Antibody Mutants Against a Helix-Turn-Helix Protein

The target is a helix-turn-helix domain-containing protein from Streptosporangiaceae, and the binder is an antibody Fv with a heavy chain (HC) and a light chain (LC). Helix-turn-helix domains are best known for binding DNA. All structures and outcomes below are computed; none has been measured in a laboratory.

Target sequence: MWREETTVNATLRLRKDELAKHRVRAGLKTEGDLAAAMGADRGTVNRVMRGRAKPSQDFIASLMAALNDDVAFGDIWEVIPADSGESHR
Starting binder: VH: EVQLVESGGGLVQPGGSLRLSCAASGFTVSDYRMHWVRQAPGKGLEWVASINSKTGSTSYADSVKGRFTISADTSKNTAYLQMNSLRAEDTAVYYCARNGPKSLKVFTQFFLYWGQGTLVTVSS VL: DIQMTQSPSSLSASVGDRVTITCRASQSIVFVLAWYQQKPGKAPKLLIYSADTLQSGVPSRFSGSRSGTDFTLTISSLQPEDFATYYCQQYFSRPYTFGQGTKVEIK

In silico complex, binder last:
């Protein structure tokens, strides 16, 4: 999915408020509903939503699939320039 | 084997209405997101609208929002564009397009198949 | 909205020439860009998606590349059937937007 050689100096940040809007429109009222639709562990979804874990490629792919192609990638993901050597916030 | 055939274009006065059809074959319309893309004479391409007929999800370009309605009839494997309150700047060839293959999980909204287009002319 | 700026607007070339068309995105779209070829009176035809993935059936003289927000379509040796207008399109976020096109004409 991602080609790391072609996506240097960038990270992806989830637009949580935008995801919440699109999740509700897709009928996924709770984070548990979202986890079930993704086929993902509920703990993993919780950690990513709280910013305590970076989303994996599998997480990103299953999230987009759970939204049934009803959103474009950039509607809920933003690209942030890579920030090597900075703090972990 | 995949084919998209638009119909319903023609000459219409400003403020008028027109309904375009896109008959699909070689795939099931509800398995993909269907799009309308238009091209004014001598100009470039403009995305207009899209529909996921499985979920009913629609989206529109700002230039047509509130005036155009995209829909689909899955029993006829056909997408539609209802165009109301037409303006001279809506004059264009309207193409129906299908997104990328189901094997892709993300980044799917490039236009793999296109119809031949149908001309809409809005002129007094 | 993400603007796609194509250059040049037109170019003249001879059969056998190497042709390069550039498309710049107004913000990052990662690699989420497609290239289309359009001949007069015809629908666009997909050449490349994901910046550098050649669509099935498209000749290998076509290639795509990315450097940051700059994307390039290259035709390594122009053929008579390649005289057309070329468009880039971002599909990273809605509204999906096209470059204004590059017309490739016979010299």
């Amino acid at each position: 999915m991602w080609r790391e050689e072609t996506t240097v100096n960038a990270t992806l940040r989830l637009r949580k408020d935008e995801l919440a809007k699109h999740r509700v429109r897709a009928g996924l009222k709770t984070e548990g509903d979202l986890a079930a639709a993704m086929g993902a562990d509920r703990g993993t979804v919780n950690r990513v939503m709280r910013g305590r874990a970076k989303p994996s490629q599998d997480f990103i792919a299953s999230l987009m699939a759970a939204l049934n192609d009803d959103v474009a990638f950039g509607d809920i993901w933003e690209v942030i320039p890579a920030d090597s050597g900075e703090s972990h916030r | 084997e995949v084919q998209l055939v638009e119909s319903g274009g023609g000459l219409v006065q400003p403020g008028g209405s027109l309904r375009l059809s896109c008959a699909a074959s070689g795939f099931t319309v509800s398995d993909y997101r269907m799009h309308w893309v238009r091209q004014a004479p001598g100009k470039g391409l403009e995305w207009v609208a899209s529909i996921n007929s499985k979920t009913g999800s629609t989206s529109y370009a700002d230039s047509v929002k509130g005036r155009f309605t995209i829909s689909a009839d899955t029993s006829k494997n056909t997408a539609y564009l209802q165009m109301n309150s037409l303006r001279a700047e809506d004059t264009a060839v309207y193409y129906c397009a299908r997104n990328g293959p189901k094997s892709l999980k993300v980044f799917t909204q490039f236009f793999l198949y296109w119809g031949q287009g149908t001309l809409v002319t809005v002129s007094s | 909205d993400i603007q796609m700026t194509q250059s040049p607007s037109s170019l003249s070339a001879s059969v056998g020439d190497r042709v390069t068309i550039t498309c710049r995105a107004s913000q990052s779209i990662v690699f989420v860009l497609a290239w289309y070829q359009q001949k007069p009176g015809k629908a666009p035809k997909l050449l490349i998606y994901s910046a550098d993935t050649l669509q099935s059936g498209v000749p290998s003289r076509f290639s795509g590349s990315r450097s940051g927000t700059d994307f390039t379509l290259t035709i390594s040796s122009l053929q008579p059937e390649d005289f057309a207008t070329y468009y880039c399109q971002q599909y990273f976020s809605r509204p999906y937007t096209f470059g204004q096109g590059t017309k490739v004409e016979i010299k």

Positions are counted sequentially along each chain, so they do not follow an antibody numbering scheme.

The starting site combines an acidic loop, target D69 and D70, with a nonpolar patch that includes target W2, M64, F73 and V79. In the starting model, HC R33 forms a salt bridge with target D70, and HC N52 and T55 hydrogen-bond to the same residue. HC V106 and F107 cover nonpolar target residues, while LC F92 packs on target F73, G74 and V79. Each mutant below is compared with the reference, the best design so far.

1. Should R to K at HC position 33 and F to V at LC position 31 go into the affinity-maturation round?
Prediction: No; together they seem to undermine binding, and the reference stays. In the reference, HC R33 (CDR-H1) forms a salt bridge with target D70, and LC F31 (CDR-L1) packs on target W2 and R3. The mutant has no reliably modelled pose, so its new contacts are unknown. Valine's smaller nonpolar surface may contribute, but the two mutations are not separated.

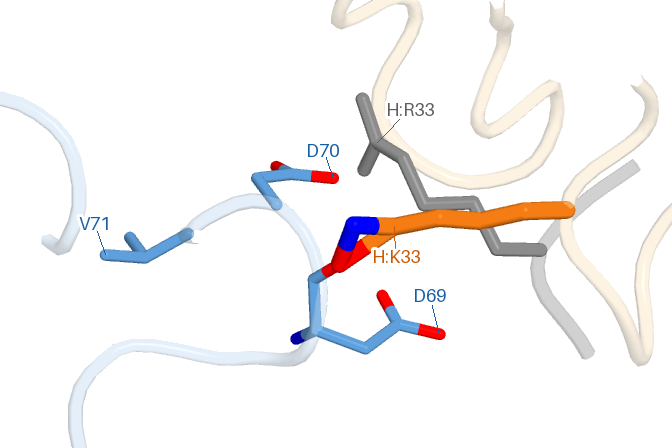
HC R33K, with the old side chain in gray, the new one in orange and target D69, D70 and V71 in blue. In every panel, a dashed line is a polar contact in that particular model; the text goes by what most predictions agree on, which may be fewer bonds.

2. What do S to Y at HC position 57, Q to Y at HC position 109 and F to R at LC position 92 do to the strength of the complex?
Prediction: They weaken it, and the reference stays. HC S57 (CDR-H2) sits against target D70, HC Q109 (CDR-H3) hydrogen-bonds to target D69, and LC F92 (CDR-L3) packs on target F73, G74 and V79. The model does not place the mutant with confidence. A charged arginine probably suits that nonpolar pocket poorly, though the blame cannot be divided among the three.

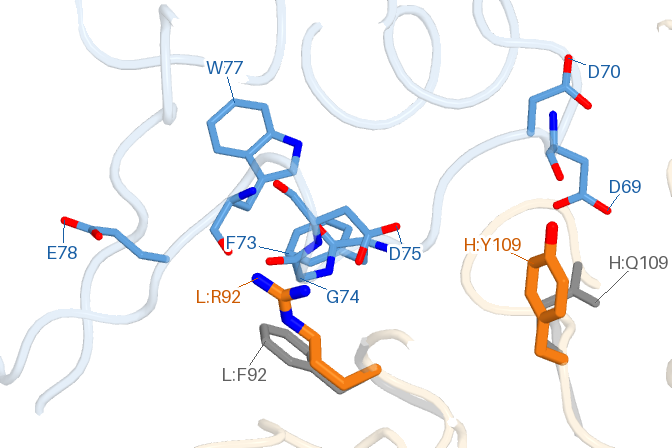
LC F92R and HC Q109Y laid onto the earlier design's pose, near target D69, D70, F73 and G74.

3. Does the variant with P to E at HC position 101 and L to A at HC position 112 lose affinity for the target?
Prediction: Yes, affinity is lost, and the reference stays. Both residues lie in CDR-H3, and neither has a steady target contact in the reference. The mutant's pose is uncertain, so the contacts do not explain the result. An effect on the loop itself is possible but not shown.

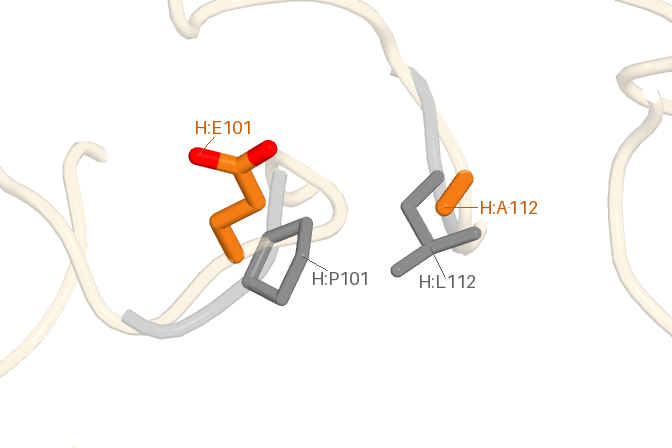
HC P101E and L112A laid onto the earlier design's pose, with no target residue close enough to be drawn.

4. If V to W at LC position 30 were made, would binding to the target suffer?
Prediction: No, binding would actually improve, and this mutant becomes the reference. V30 (CDR-L1) only grazes target V79, whereas W30 packs on target T6, L12, F73 and V79. The larger aromatic side chain likely covers more nonpolar surface. That seems to outweigh the loss of the hydrogen bonds from HC N99 and Q109 to target D69.

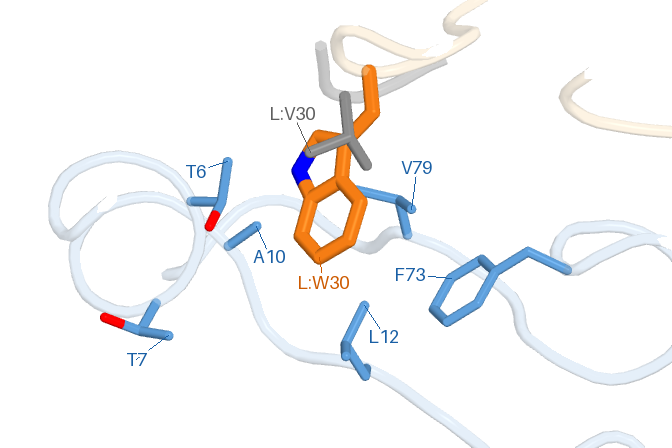
LC V30W beside target T6, T7, A10, L12, F73 and V79.

5. Should V to M at HC position 106, W to Y at LC position 30 and F to L at LC position 92 go into the affinity-maturation round?
Prediction: No; the trio seems to undermine binding severely, and the reference stays. HC V106 (CDR-H3) packs on target W2 and A61, while LC W30 and F92 share target F73 and V79. No dependable pose emerges for the mutant. Losing aromatic surface at LC 92 may hurt, but this mutant cannot assign the damage to any one change.

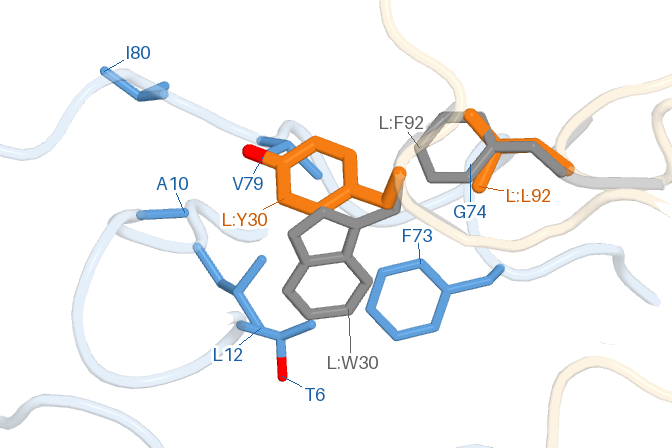
LC W30Y and F92L laid onto the earlier design's pose, near target T6, L12, F73 and V79.

6. What does W to Y at LC position 30 do to the strength of the complex?
Prediction: It weakens it, and the reference stays. This mutation is alone, so the loss belongs to it. W30 packs on target T6, L12, F73 and V79; Y30 keeps only L12 of these and adds target W2 and E5. Tyrosine is aromatic too, but it is smaller and more polar, which probably suits this nonpolar patch less well.

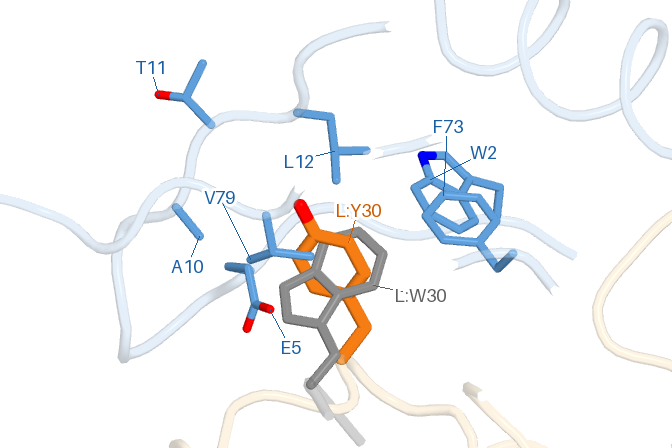
LC W30Y near target W2, E5, L12, F73 and V79.

7. Does the variant with T to N at HC position 108 lose affinity for the target?
Prediction: No, affinity is preserved, but with no gain the reference stays. T108 (CDR-H3) has no steady target contact in the reference, and neither does N108. Exchanging one small polar side chain for another here likely changes little, even though HC V106 no longer packs on target A61.

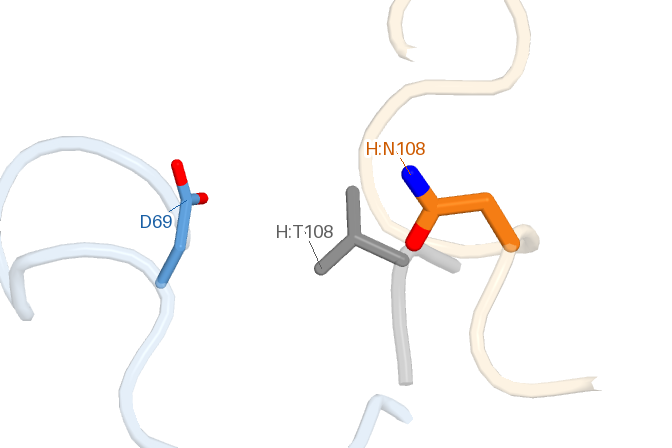
HC T108N with target D69.

8. If F to Q at LC position 92 were made, would binding to the target suffer?
Prediction: Yes, binding would suffer badly, and the reference stays. F92 (CDR-L3) packs on target F73, G74 and V79, and its backbone hydrogen-bonds to the backbone of F73 and G74. The mutant's contacts cannot be read with confidence. Glutamine is polar and lacks an aromatic ring, so it is probably a poor replacement in this nonpolar pocket. Here the mutation stands alone.

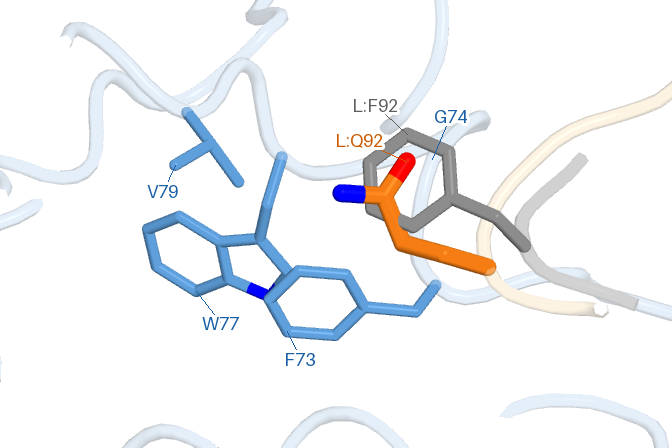
LC F92Q near target F73, G74, W77 and V79.

9. Should N to Y at HC position 52 and S to W at LC position 28 go into the affinity-maturation round?
Prediction: No; the pair seems to undermine binding, and the reference stays. HC N52 (CDR-H2) hydrogen-bonds to target D70 and to the backbone of target N68; Y52 only packs on D70. LC W28 (CDR-L1) does pack on target V79, which S28 hardly reaches. The pose also shifts. Lost polar contacts at HC 52 may matter, but the pair is not separated.

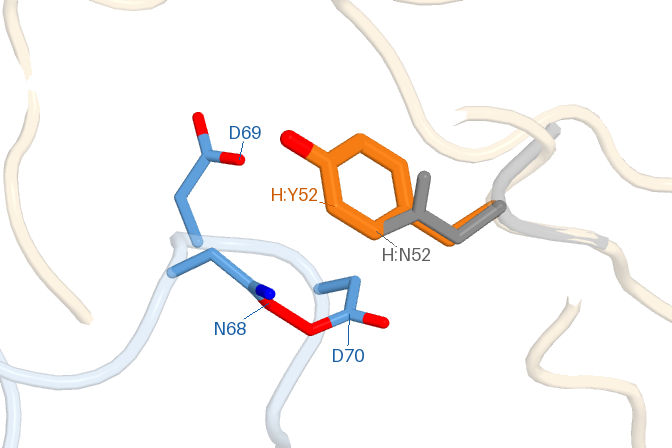
HC N52Y, with the old binder laid onto the new pose, near target N68, D69 and D70.

10. What do L to A at HC position 112 and W to V at LC position 30 do to the strength of the complex?
Prediction: They weaken it greatly, and the reference stays. HC L112 has no steady target contact, while LC W30 packs on target T6, L12, F73 and V79. The mutant's pose is not trustworthy. Returning LC 30 to its starting valine likely gives up nonpolar coverage; how much L112A adds to the loss is unclear.

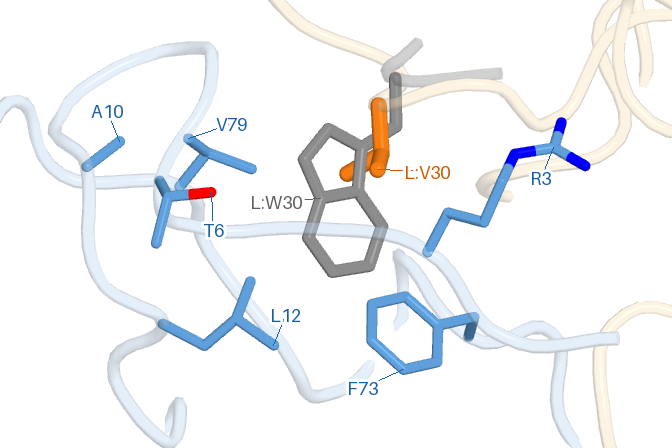
LC W30V near target R3, T6, A10, L12, F73 and V79.

11. Does the variant with V to Y at HC position 106 and S to N at LC position 93 lose affinity for the target?
Prediction: Yes, much of its affinity is lost, and the reference stays. HC V106 packs on target W2 and A61; Y106 keeps W2 but exchanges A61 for M64. LC N93 (CDR-L3) still packs on target G74, as S93 does. Elsewhere, HC T55 loses its packing on target N68 and LC Y96 its packing on target A72. The larger, more polar tyrosine may fit poorly, but the pair leaves this open.

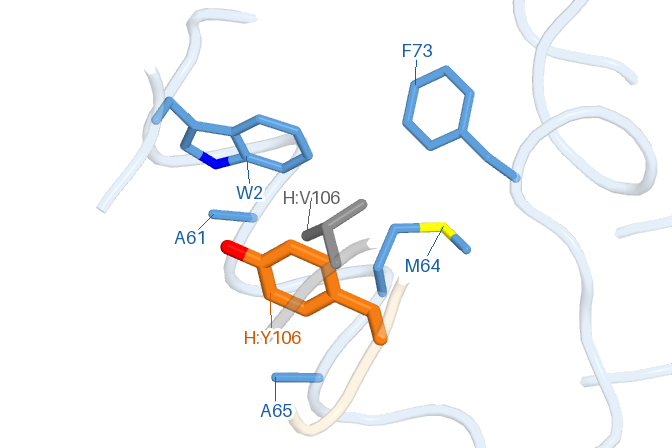
HC V106Y near target W2, A61, M64, A65 and F73.

12. If T to F at HC position 55, S to R at HC position 57 and W to I at LC position 30 were made, would binding to the target suffer?
Prediction: Yes, binding would suffer, and the reference stays. HC F55 still packs on target N68 but loses the hydrogen bond to target D70. HC R57 leaves D70 for target R25, and LC I30 keeps target F73 and V79 but loses T6 and L12. Two like charges at HC 57 and target R25 are probably unfavorable, though no single mutation can be held responsible.

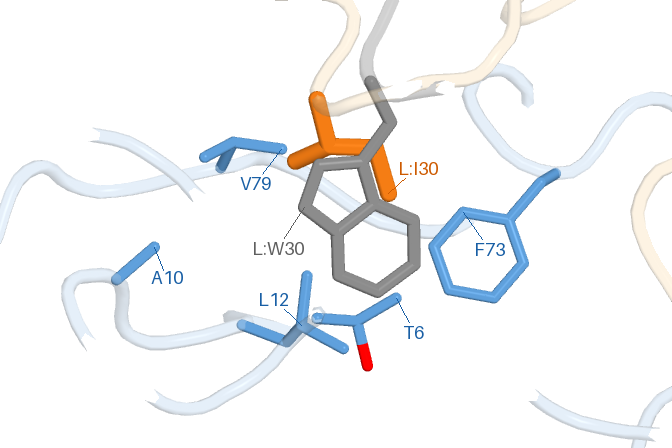
LC W30I near target T6, A10, L12, F73 and V79.

13. Should S to I at HC position 57 and F to S at HC position 107 go into the affinity-maturation round?
Prediction: Yes; the pair seems to boost binding, and this mutant becomes the reference. HC I57 still packs on target D70, while HC S107 (CDR-H3) keeps target F73 but loses W2. The pose shifts, and new hydrogen bonds run from HC N99 to target D69, and from HC K102 and Q109 to the backbone of target L67 and D69. These polar contacts may explain the gain, but neither mutation can claim it.

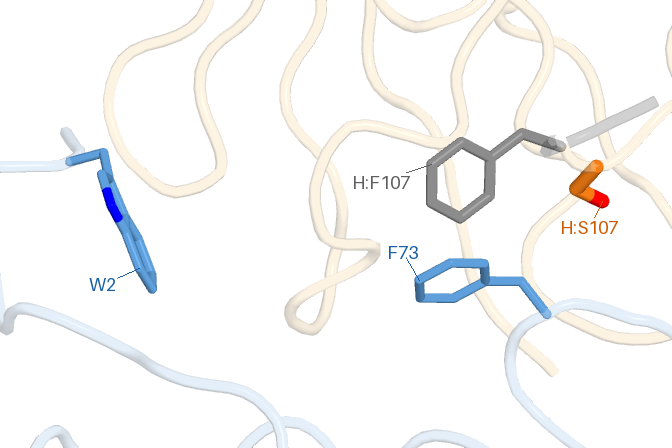
HC F107S near target W2 and F73.

14. What do S to D at HC position 103, L to R at HC position 104 and S to F at HC position 107 do to the strength of the complex?
Prediction: They strengthen it, and this mutant becomes the reference. All three lie in CDR-H3. L104 has no steady contact, but R104 hydrogen-bonds to the backbone of target A37 and M38 and packs on M38 and S62. F107, the starting residue restored, packs on target M64 and F73; D103 comes only loosely near A61 and A65. The pose shifts, and HC K105 gains a salt bridge with target D58. Arginine's long, polar side chain probably helps, though the credit stays shared.

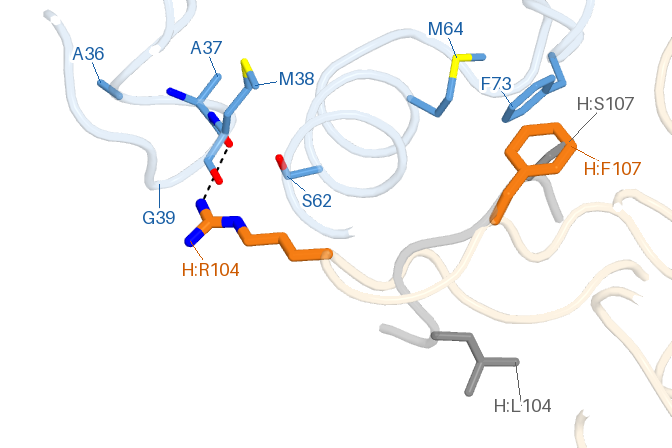
HC L104R and S107F, with the old binder laid onto the new pose, near target A37, M38, S62, M64 and F73.

15. Does the variant with I to L at HC position 57 lose affinity for the target?
Prediction: No, affinity is preserved, but with no gain the reference stays. I57 and L57 both pack on target D70. The two side chains are similar in size and equally nonpolar, which likely explains the even result.

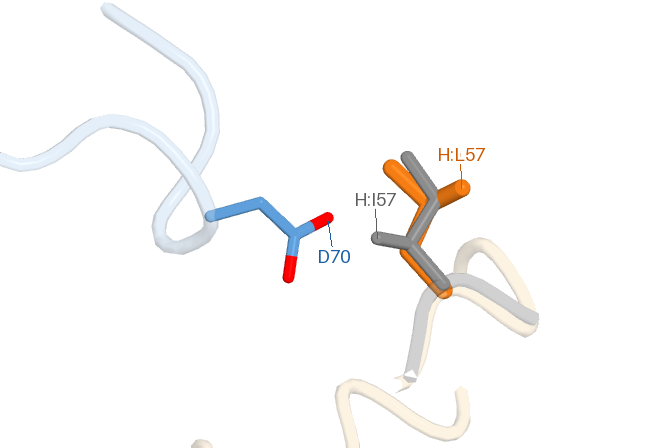
HC I57L beside target D70.

The overall best is therefore the mutant from paragraph 14, predicted to bind far better than the starting design. It differs from the start by S57I, S103D and L104R in the HC and V30W in the LC.

Final binder: VH: EVQLVESGGGLVQPGGSLRLSCAASGFTVSDYRMHWVRQAPGKGLEWVASINSKTGITSYADSVKGRFTISADTSKNTAYLQMNSLRAEDTAVYYCARNGPKDRKVFTQFFLYWGQGTLVTVSS VL: DIQMTQSPSSLSASVGDRVTITCRASQSIWFVLAWYQQKPGKAPKLLIYSADTLQSGVPSRFSGSRSGTDFTLTISSLQPEDFATYYCQQYFSRPYTFGQGTKVEIK

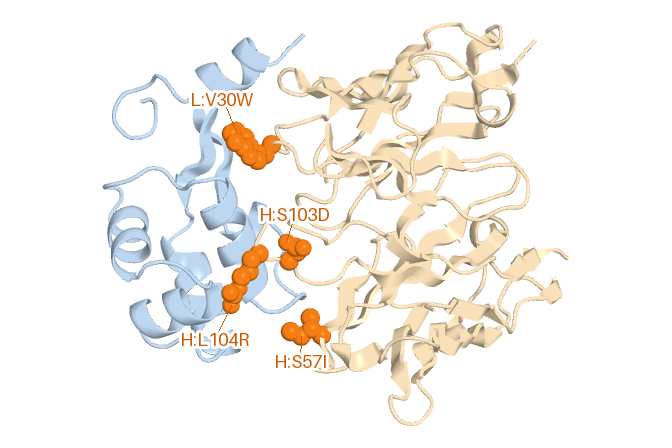
The whole final complex, with the target in pale blue, the binder in pale orange and the side chains that differ from the start as orange spheres.

What this target wants, as far as the predictions show, is a nonpolar light-chain face beside a polar heavy-chain one. The clearest lessons are at LC 30 and LC 92. The predictions favor tryptophan at LC 30, over target L12, F73 and V79: it improves on valine, and tyrosine alone is worse. They favor keeping phenylalanine at LC 92, since glutamine alone is far worse; arginine and leucine also appear only in losing combinations.

Around target D69 and D70, the final model relies on HC R33, N52, T55 and Q109 for charge and hydrogen bonds. Changes at these positions appear in weaker mutants, but never alone, so caution is wiser than a firm rule. At HC 57, isoleucine and leucine are predicted to be equivalent, while tyrosine and arginine occur only in losing groups.

In CDR-H3, a long, polar arginine at HC 104 looks promising for reaching the backbone of target A37 and M38, and lysine at HC 105 pairs with target D58. Phenylalanine at HC 107 suits target M64 and F73, though serine there also appears in an improved mutant. The predictions advise against polar or smaller replacements in the LC 30 and LC 92 pocket, and suggest care with HC 106, P101 and L112, whose individual effects remain unresolved.